# Mutating a minibinder against a Saccharothrix anti-sigma factor antagonist

The target is an anti-sigma factor antagonist from Saccharothrix.

Target sequence: MAEQPDVERALSLETTETDGVVVVAVVGEVDMATSPPVRAEVSRRLDARPAALVLDLRRVVFFGTTGISMLVEAEHHARRLGVPLGIAANQACVLRPLAATEVDTLLTVRPDPAAAIEAVLPESQ

Starting binder: SEEAIIARQMADHRGQVELWKGVEPDGEDNEELKKLLLRIPKKYKKELKKQLREARARRRARQ

All structures and binding effects here are model predictions, and experiments might show something different.

## Helix 1 and helix 2 of the binder

The first mutant changes Leu19 to Glu in helix 1, where the leucine rests against the target's Met32. Its predicted affinity stays level with the running best, the starting design. Glu19 only grazes Met32, so that hydrophobic contact seems to contribute little.

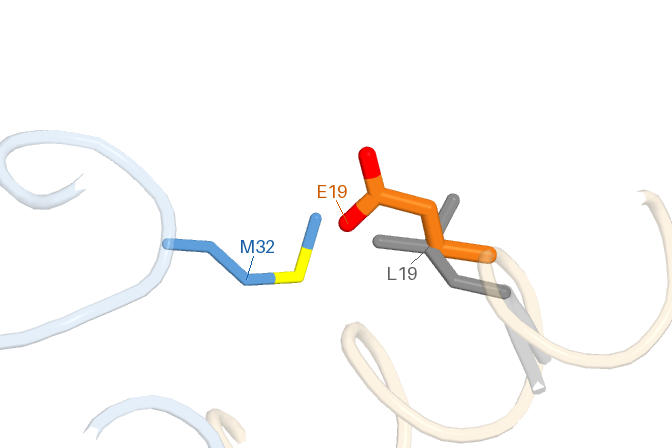
Leu19 to Glu beside Met32, with the old side chain gray, the new one orange and target residues blue. Each close-up shows one of several predicted models, with close polar atoms joined by dashes; the discussion ignores those that don't recur across predictions.

In helix 2, Ile40 lies against the target's Thr101 and Val103. Modelling Ile40 to Thr suggests unchanged binding. Threonine, also branched but smaller and more polar, keeps both contacts, which may be enough in this design.

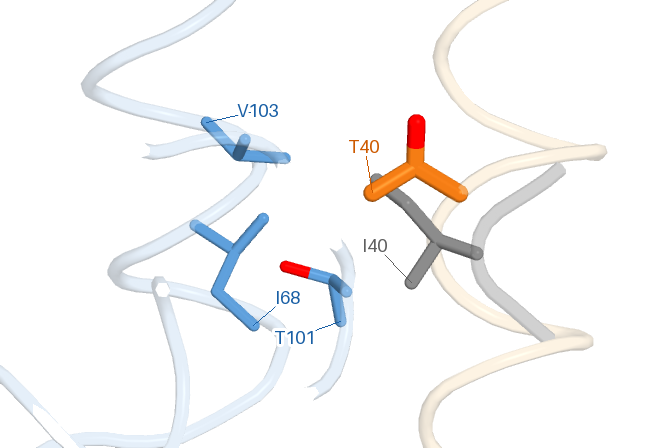
Ile40 to Thr, with the target's Ile68, Thr101 and Val103.

Next comes Ile5 to Val, at a helix 1 residue that just brushes the target's Phe62. The predicted hold on the target is neither tighter nor looser. Valine brushes the ring too, so the missing methyl group was probably doing little.

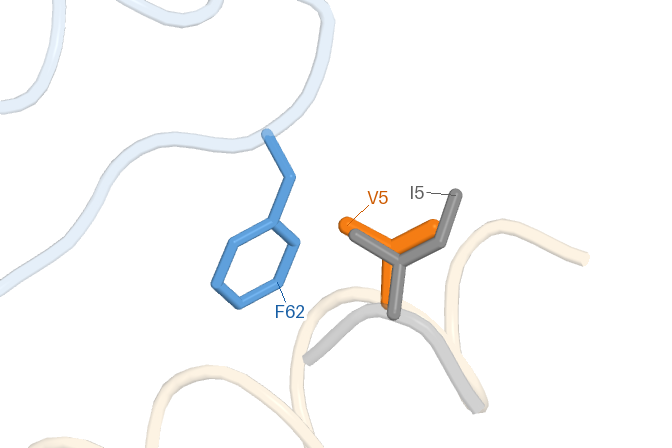
Ile5 to Val near the target's Phe62.

Arg39 to Thr replaces a helix 2 residue with no lasting target contact. The mutant's computed affinity matches the running best. Threonine finds no partner either, suggesting that neither length nor positive charge is needed here.

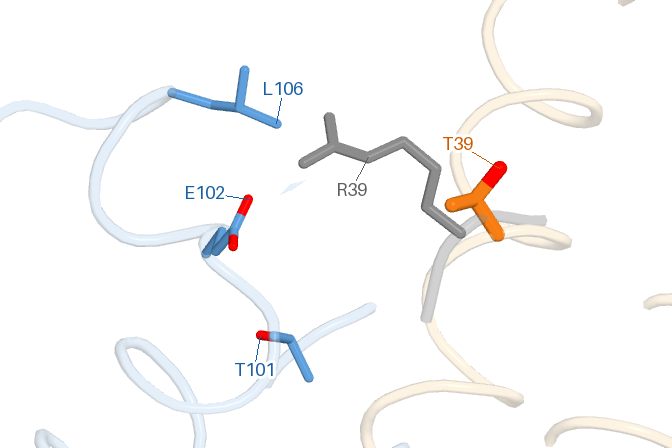
Arg39 to Thr, with the target's Thr101, Glu102 and Leu106.

Further along helix 2, Glu47 makes only glancing contact with the target's Ala100. Modelling Glu47 to Asp suggests better binding. Asp47 forms a salt bridge with the target's Arg96 and settles against Ala100, while the binder's Lys43 gains contact with the target's Thr101. An approach between like charges, the binder's Arg8 and the target's Arg9, also disappears, but it did so with Ile40 to Thr and Ile5 to Val without benefit. The likelier explanation is that the shorter side chain places the same negative charge where Arg96 can use it. Asp47 is carried forward in the new running best.

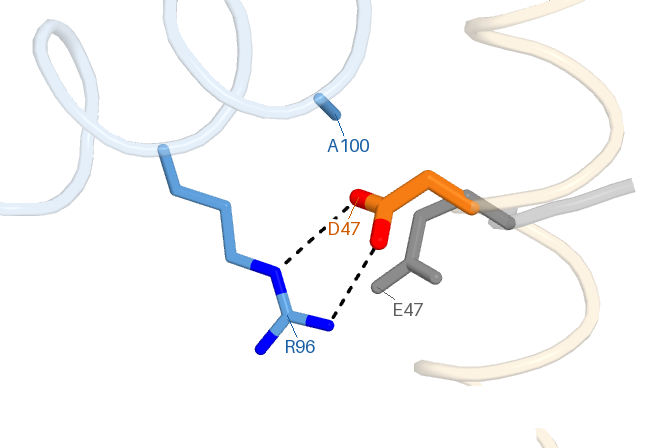
Glu47 to Asp, with the target's Arg96 and Ala100.

Lys21 to Glu reverses a charge on helix 1, at a residue that makes no steady contact with the target. The modelled grip neither tightens nor loosens. Glu21 also stays clear of the target, presumably too far away for its charge to matter.

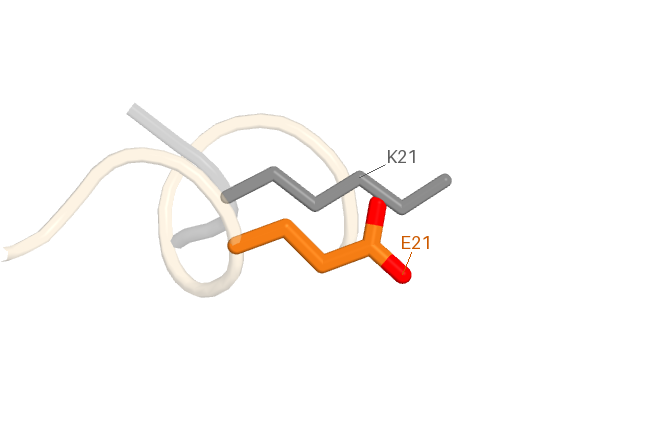
Lys21 to Glu, with no target residue close enough to draw.

## The target's Asp31 and Phe62 loops and their neighbors

Asp12 to Tyr alters a well-connected helix 1 residue. The aspartate sits against the target's Asp31 and hydrogen bonds to the backbone of Met32, Thr65 and Thr66, as well as to the Thr66 side chain. Predicted affinity sinks far below the running best. The mutant cannot be placed on the target with confidence, so there are no new contacts to interpret. A small carboxylate is well suited to accepting hydrogen bonds from clustered backbone NH groups, and a bulky ring probably can neither fit nor substitute for it.

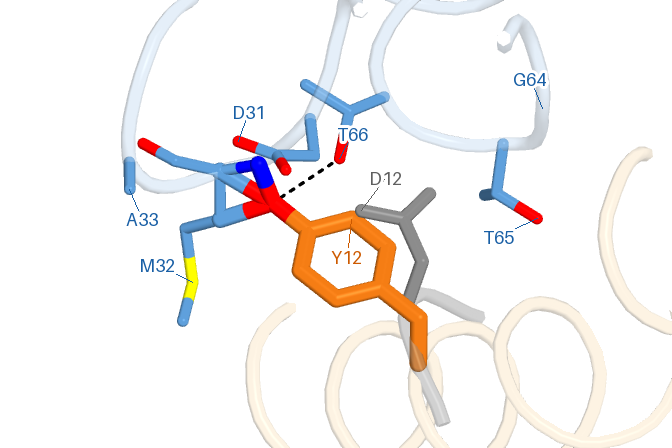
Asp12 to Tyr, with the target's Asp31, Met32, Ala33, Gly64, Thr65 and Thr66.

One helical turn away, Arg8 forms salt bridges with the target's Glu29 and Asp31 and leans on Phe62. Modelling Arg8 to Val suggests poorer binding. Valine keeps the Phe62 contact but cannot pair with the acids, which likely explains the decline. A new contact between the binder's Asp29 and the target's His76 does not make up for it.

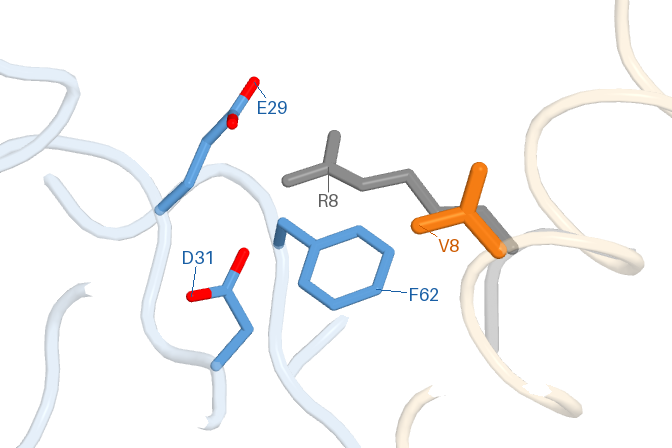
Arg8 to Val, with the target's Glu29, Asp31 and Phe62.

Ile5 to Thr returns to the residue that skims the target's Phe62. The predicted hold stays about the same. Threonine makes fuller contact with the ring, but this edge of the interface appears to offer little reward for it.

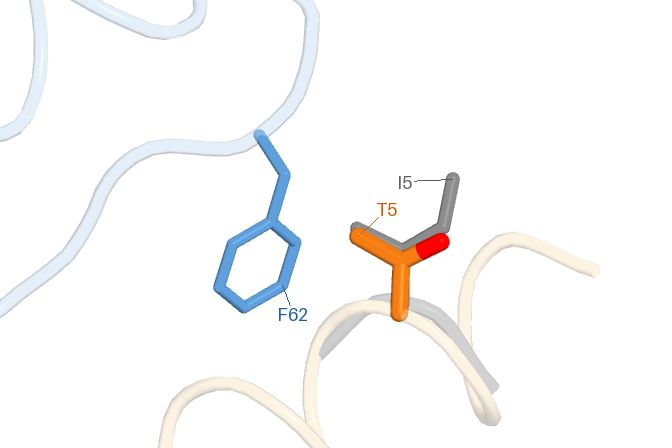
Ile5 to Thr beside the target's Phe62.

Gln9 to Glu puts a charge on a helix 1 residue that lies against the target's Phe62 and hydrogen bonds to the backbone of Phe63. Computed affinity falls below the running best. Glu9 keeps the Phe62 contact and loses the hydrogen bond. Unlike an amide, a carboxylate cannot donate one, and its charge may be unwelcome at a site that includes the target's Glu29 and Asp31.

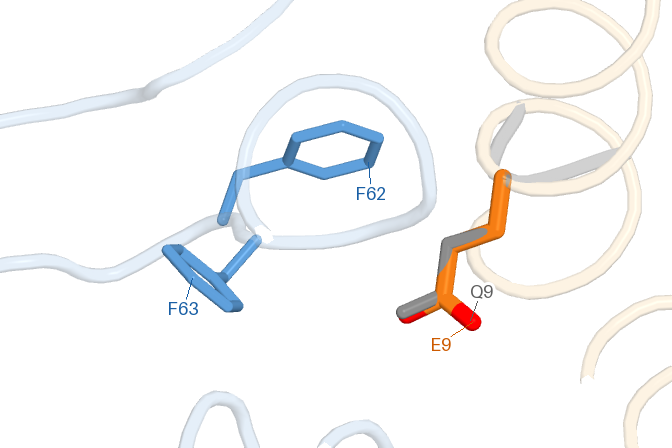
Gln9 to Glu, with the target's Phe62 and Phe63.

Asp12 to Leu again replaces the aspartate that bonds to the target's Met32, Thr65 and Thr66, this time with a hydrophobic residue closer to its size. The model suggests weaker binding. Leu12 touches the target's Phe62 but makes none of the hydrogen bonds, and the binder's Gln16 loses its packing against Thr66. Together with the tyrosine mutant, this implies that the position needs polar bonding as well as a modest size.

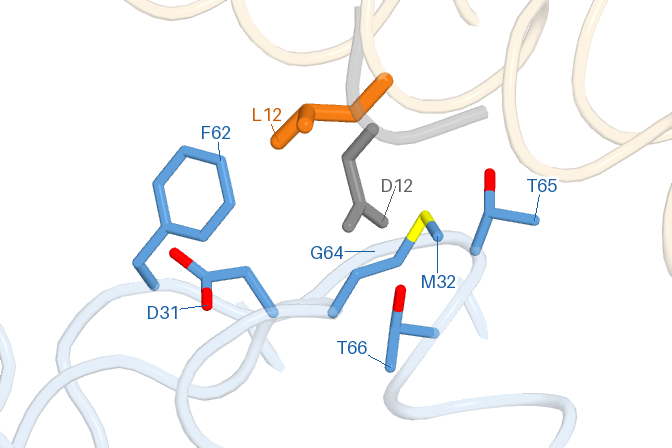
Asp12 to Leu, with the target's Asp31, Met32, Phe62, Gly64, Thr65 and Thr66.

## The target's Thr65 helix and the surface beside it

Ile40 to Thr is now made in the design carrying Asp47, where the isoleucine reaches the target's Ile68 and Val72 as well as Thr101 and Val103. The predicted hold is looser. Thr40 retains only Thr101. The binder's Ile5 gains contact with Phe62, but its Asp12, Leu37 and Lys43 lose packing against the target's Asp31, Val72 and Thr101, respectively. The same mutation was neutral earlier, probably because Ile40 was then less engaged with this hydrophobic patch and had less to lose. A mutation's effect can depend on the design that receives it.

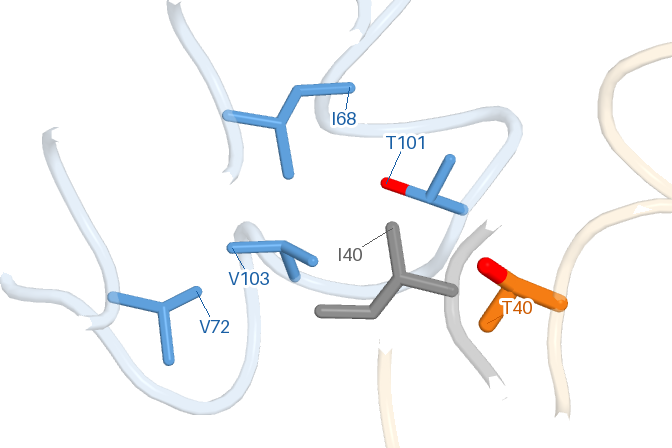
Ile40 to Thr, with the target's Ile68, Val72, Thr101 and Val103.

His13 to Asn changes a helix 1 residue that both touches and hydrogen bonds to the target's Thr65. Predicted affinity rises far above the running best. Asn13 keeps both interactions, and the binder's Asp29 comes against the target's His76, as it also did with Arg8 to Val. These contacts do not explain so large a gain, though a compact amide may suit the space better than a ring. Asn13 joins Asp47 in the running best.

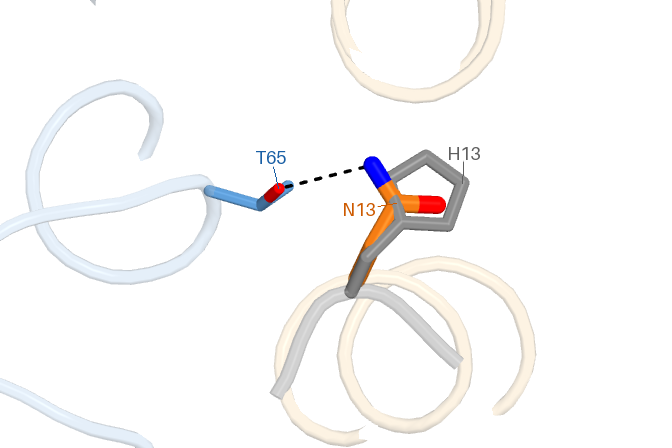
His13 to Asn beside the target's Thr65.

Gln9 to Leu revisits the glutamine that touches the target's Phe62 and bonds to the Phe63 backbone. The calculation suggests essentially unchanged binding. Leu9 keeps the ring contact without the hydrogen bond. Elsewhere, the binder's Gln16 gains a hydrogen bond to the target's Ser69, while Asp12 loses its Asp31 and Met32 contacts and Ile40 loses Val72. Since leucine and glutamate both give up the Phe63 bond, glutamate's charge looks the likelier cause of its penalty, although the two were tested in different designs.

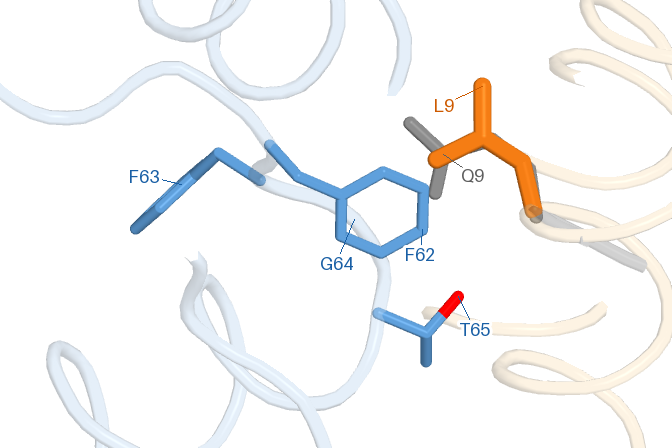
Gln9 to Leu, with the target's Phe62, Phe63, Gly64 and Thr65.

Pro41 to Ala removes a helix 2 proline that rests on the target's Thr65. The modelled hold is about as firm as before. Alanine scarcely reaches Thr65, the binder's Leu36 and Ile40 slip from the target's Val72, and Ile40 also leaves Ile68. The binder's Tyr44 gains contact with the target's Ala100, which may offset some of that loss.

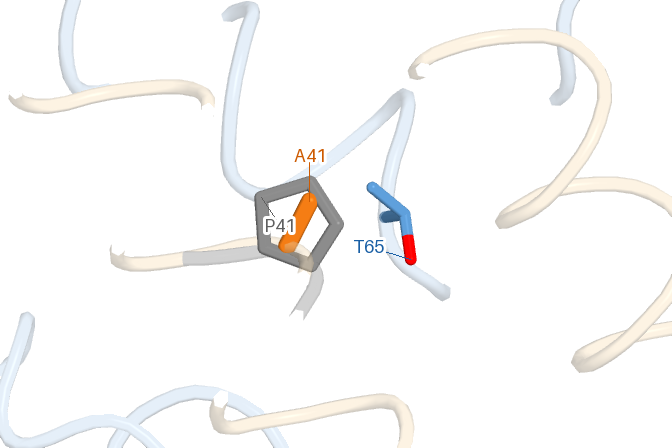
Pro41 to Ala beside the target's Thr65.

## Around the target's Glu102 and Phe62

Lys43 to Leu replaces a helix 2 residue that lies along the target's Thr101 and forms a salt bridge with Glu102. Predicted affinity stays level with the running best. Leucine keeps the Thr101 contact and gives up the bridge. Charge pairs exposed to water often contribute little, and this may be one of them.

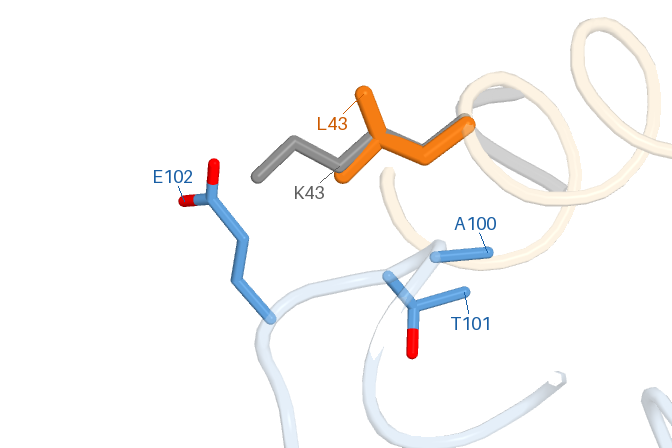
Lys43 to Leu, with the target's Ala100, Thr101 and Glu102.

Ile5 to Leu reshapes the side chain that lightly touches the target's Phe62. Modelling suggests no real change in binding. Leucine lies more fully against the ring, but, as with threonine, the added contact seems to count for little.

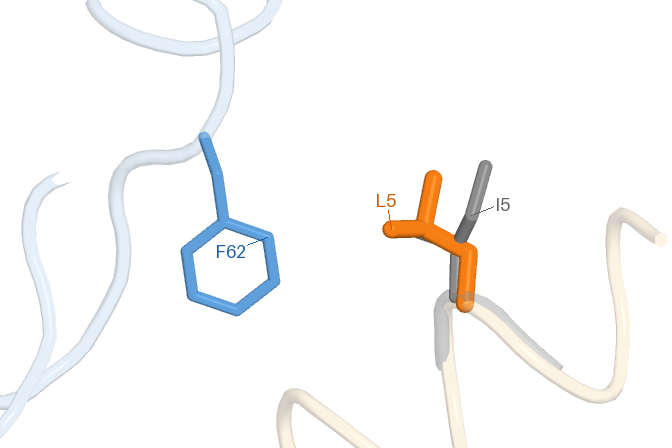
Ile5 to Leu beside the target's Phe62.

## What this target wants from a binder

The best design carries Glu47 to Asp and His13 to Asn. It is predicted to bind far better than the starting design, and its interface is modelled with confidence.

Final binder: SEEAIIARQMADNRGQVELWKGVEPDGEDNEELKKLLLRIPKKYKKDLKKQLREARARRRARQ

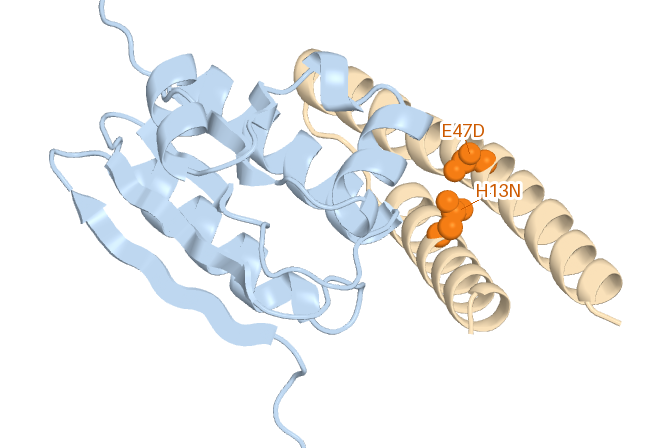
The final complex, with the target pale blue, the binder pale orange and the side chains that differ from the start as orange spheres.

On helix 1, the predictions favor a precise polar fit. Asp12 supplies a small acceptor for the target's backbone at Met32, Thr65 and Thr66, and Arg8 supplies a long positive side chain for the target's Glu29 and Asp31. Asparagine is strongly preferred to histidine at binder position 13, beside Thr65. Position 9 accepts an uncharged residue, glutamine or leucine, against the target's Phe62.

On helix 2, they favor hydrophobic Ile40 against the target's Ile68, Val72, Thr101 and Val103, and a short acid, Asp47, for the target's Arg96. The binder's Leu33, Leu36, Leu37 and Tyr44 extend this face, while Gln16 and Trp20 add contacts from helix 1, but none of these was mutated, so their importance is untested.

Binder positions 5, 19, 21, 39, 41 and 43 tolerate the substitutions tried, with no predicted gain. The changes to avoid, on these predictions, are a bulky or hydrophobic residue at 12, loss of the arginine at 8, a negative charge at 9, and a smaller, polar residue at 40 once it is seated in the hydrophobic patch.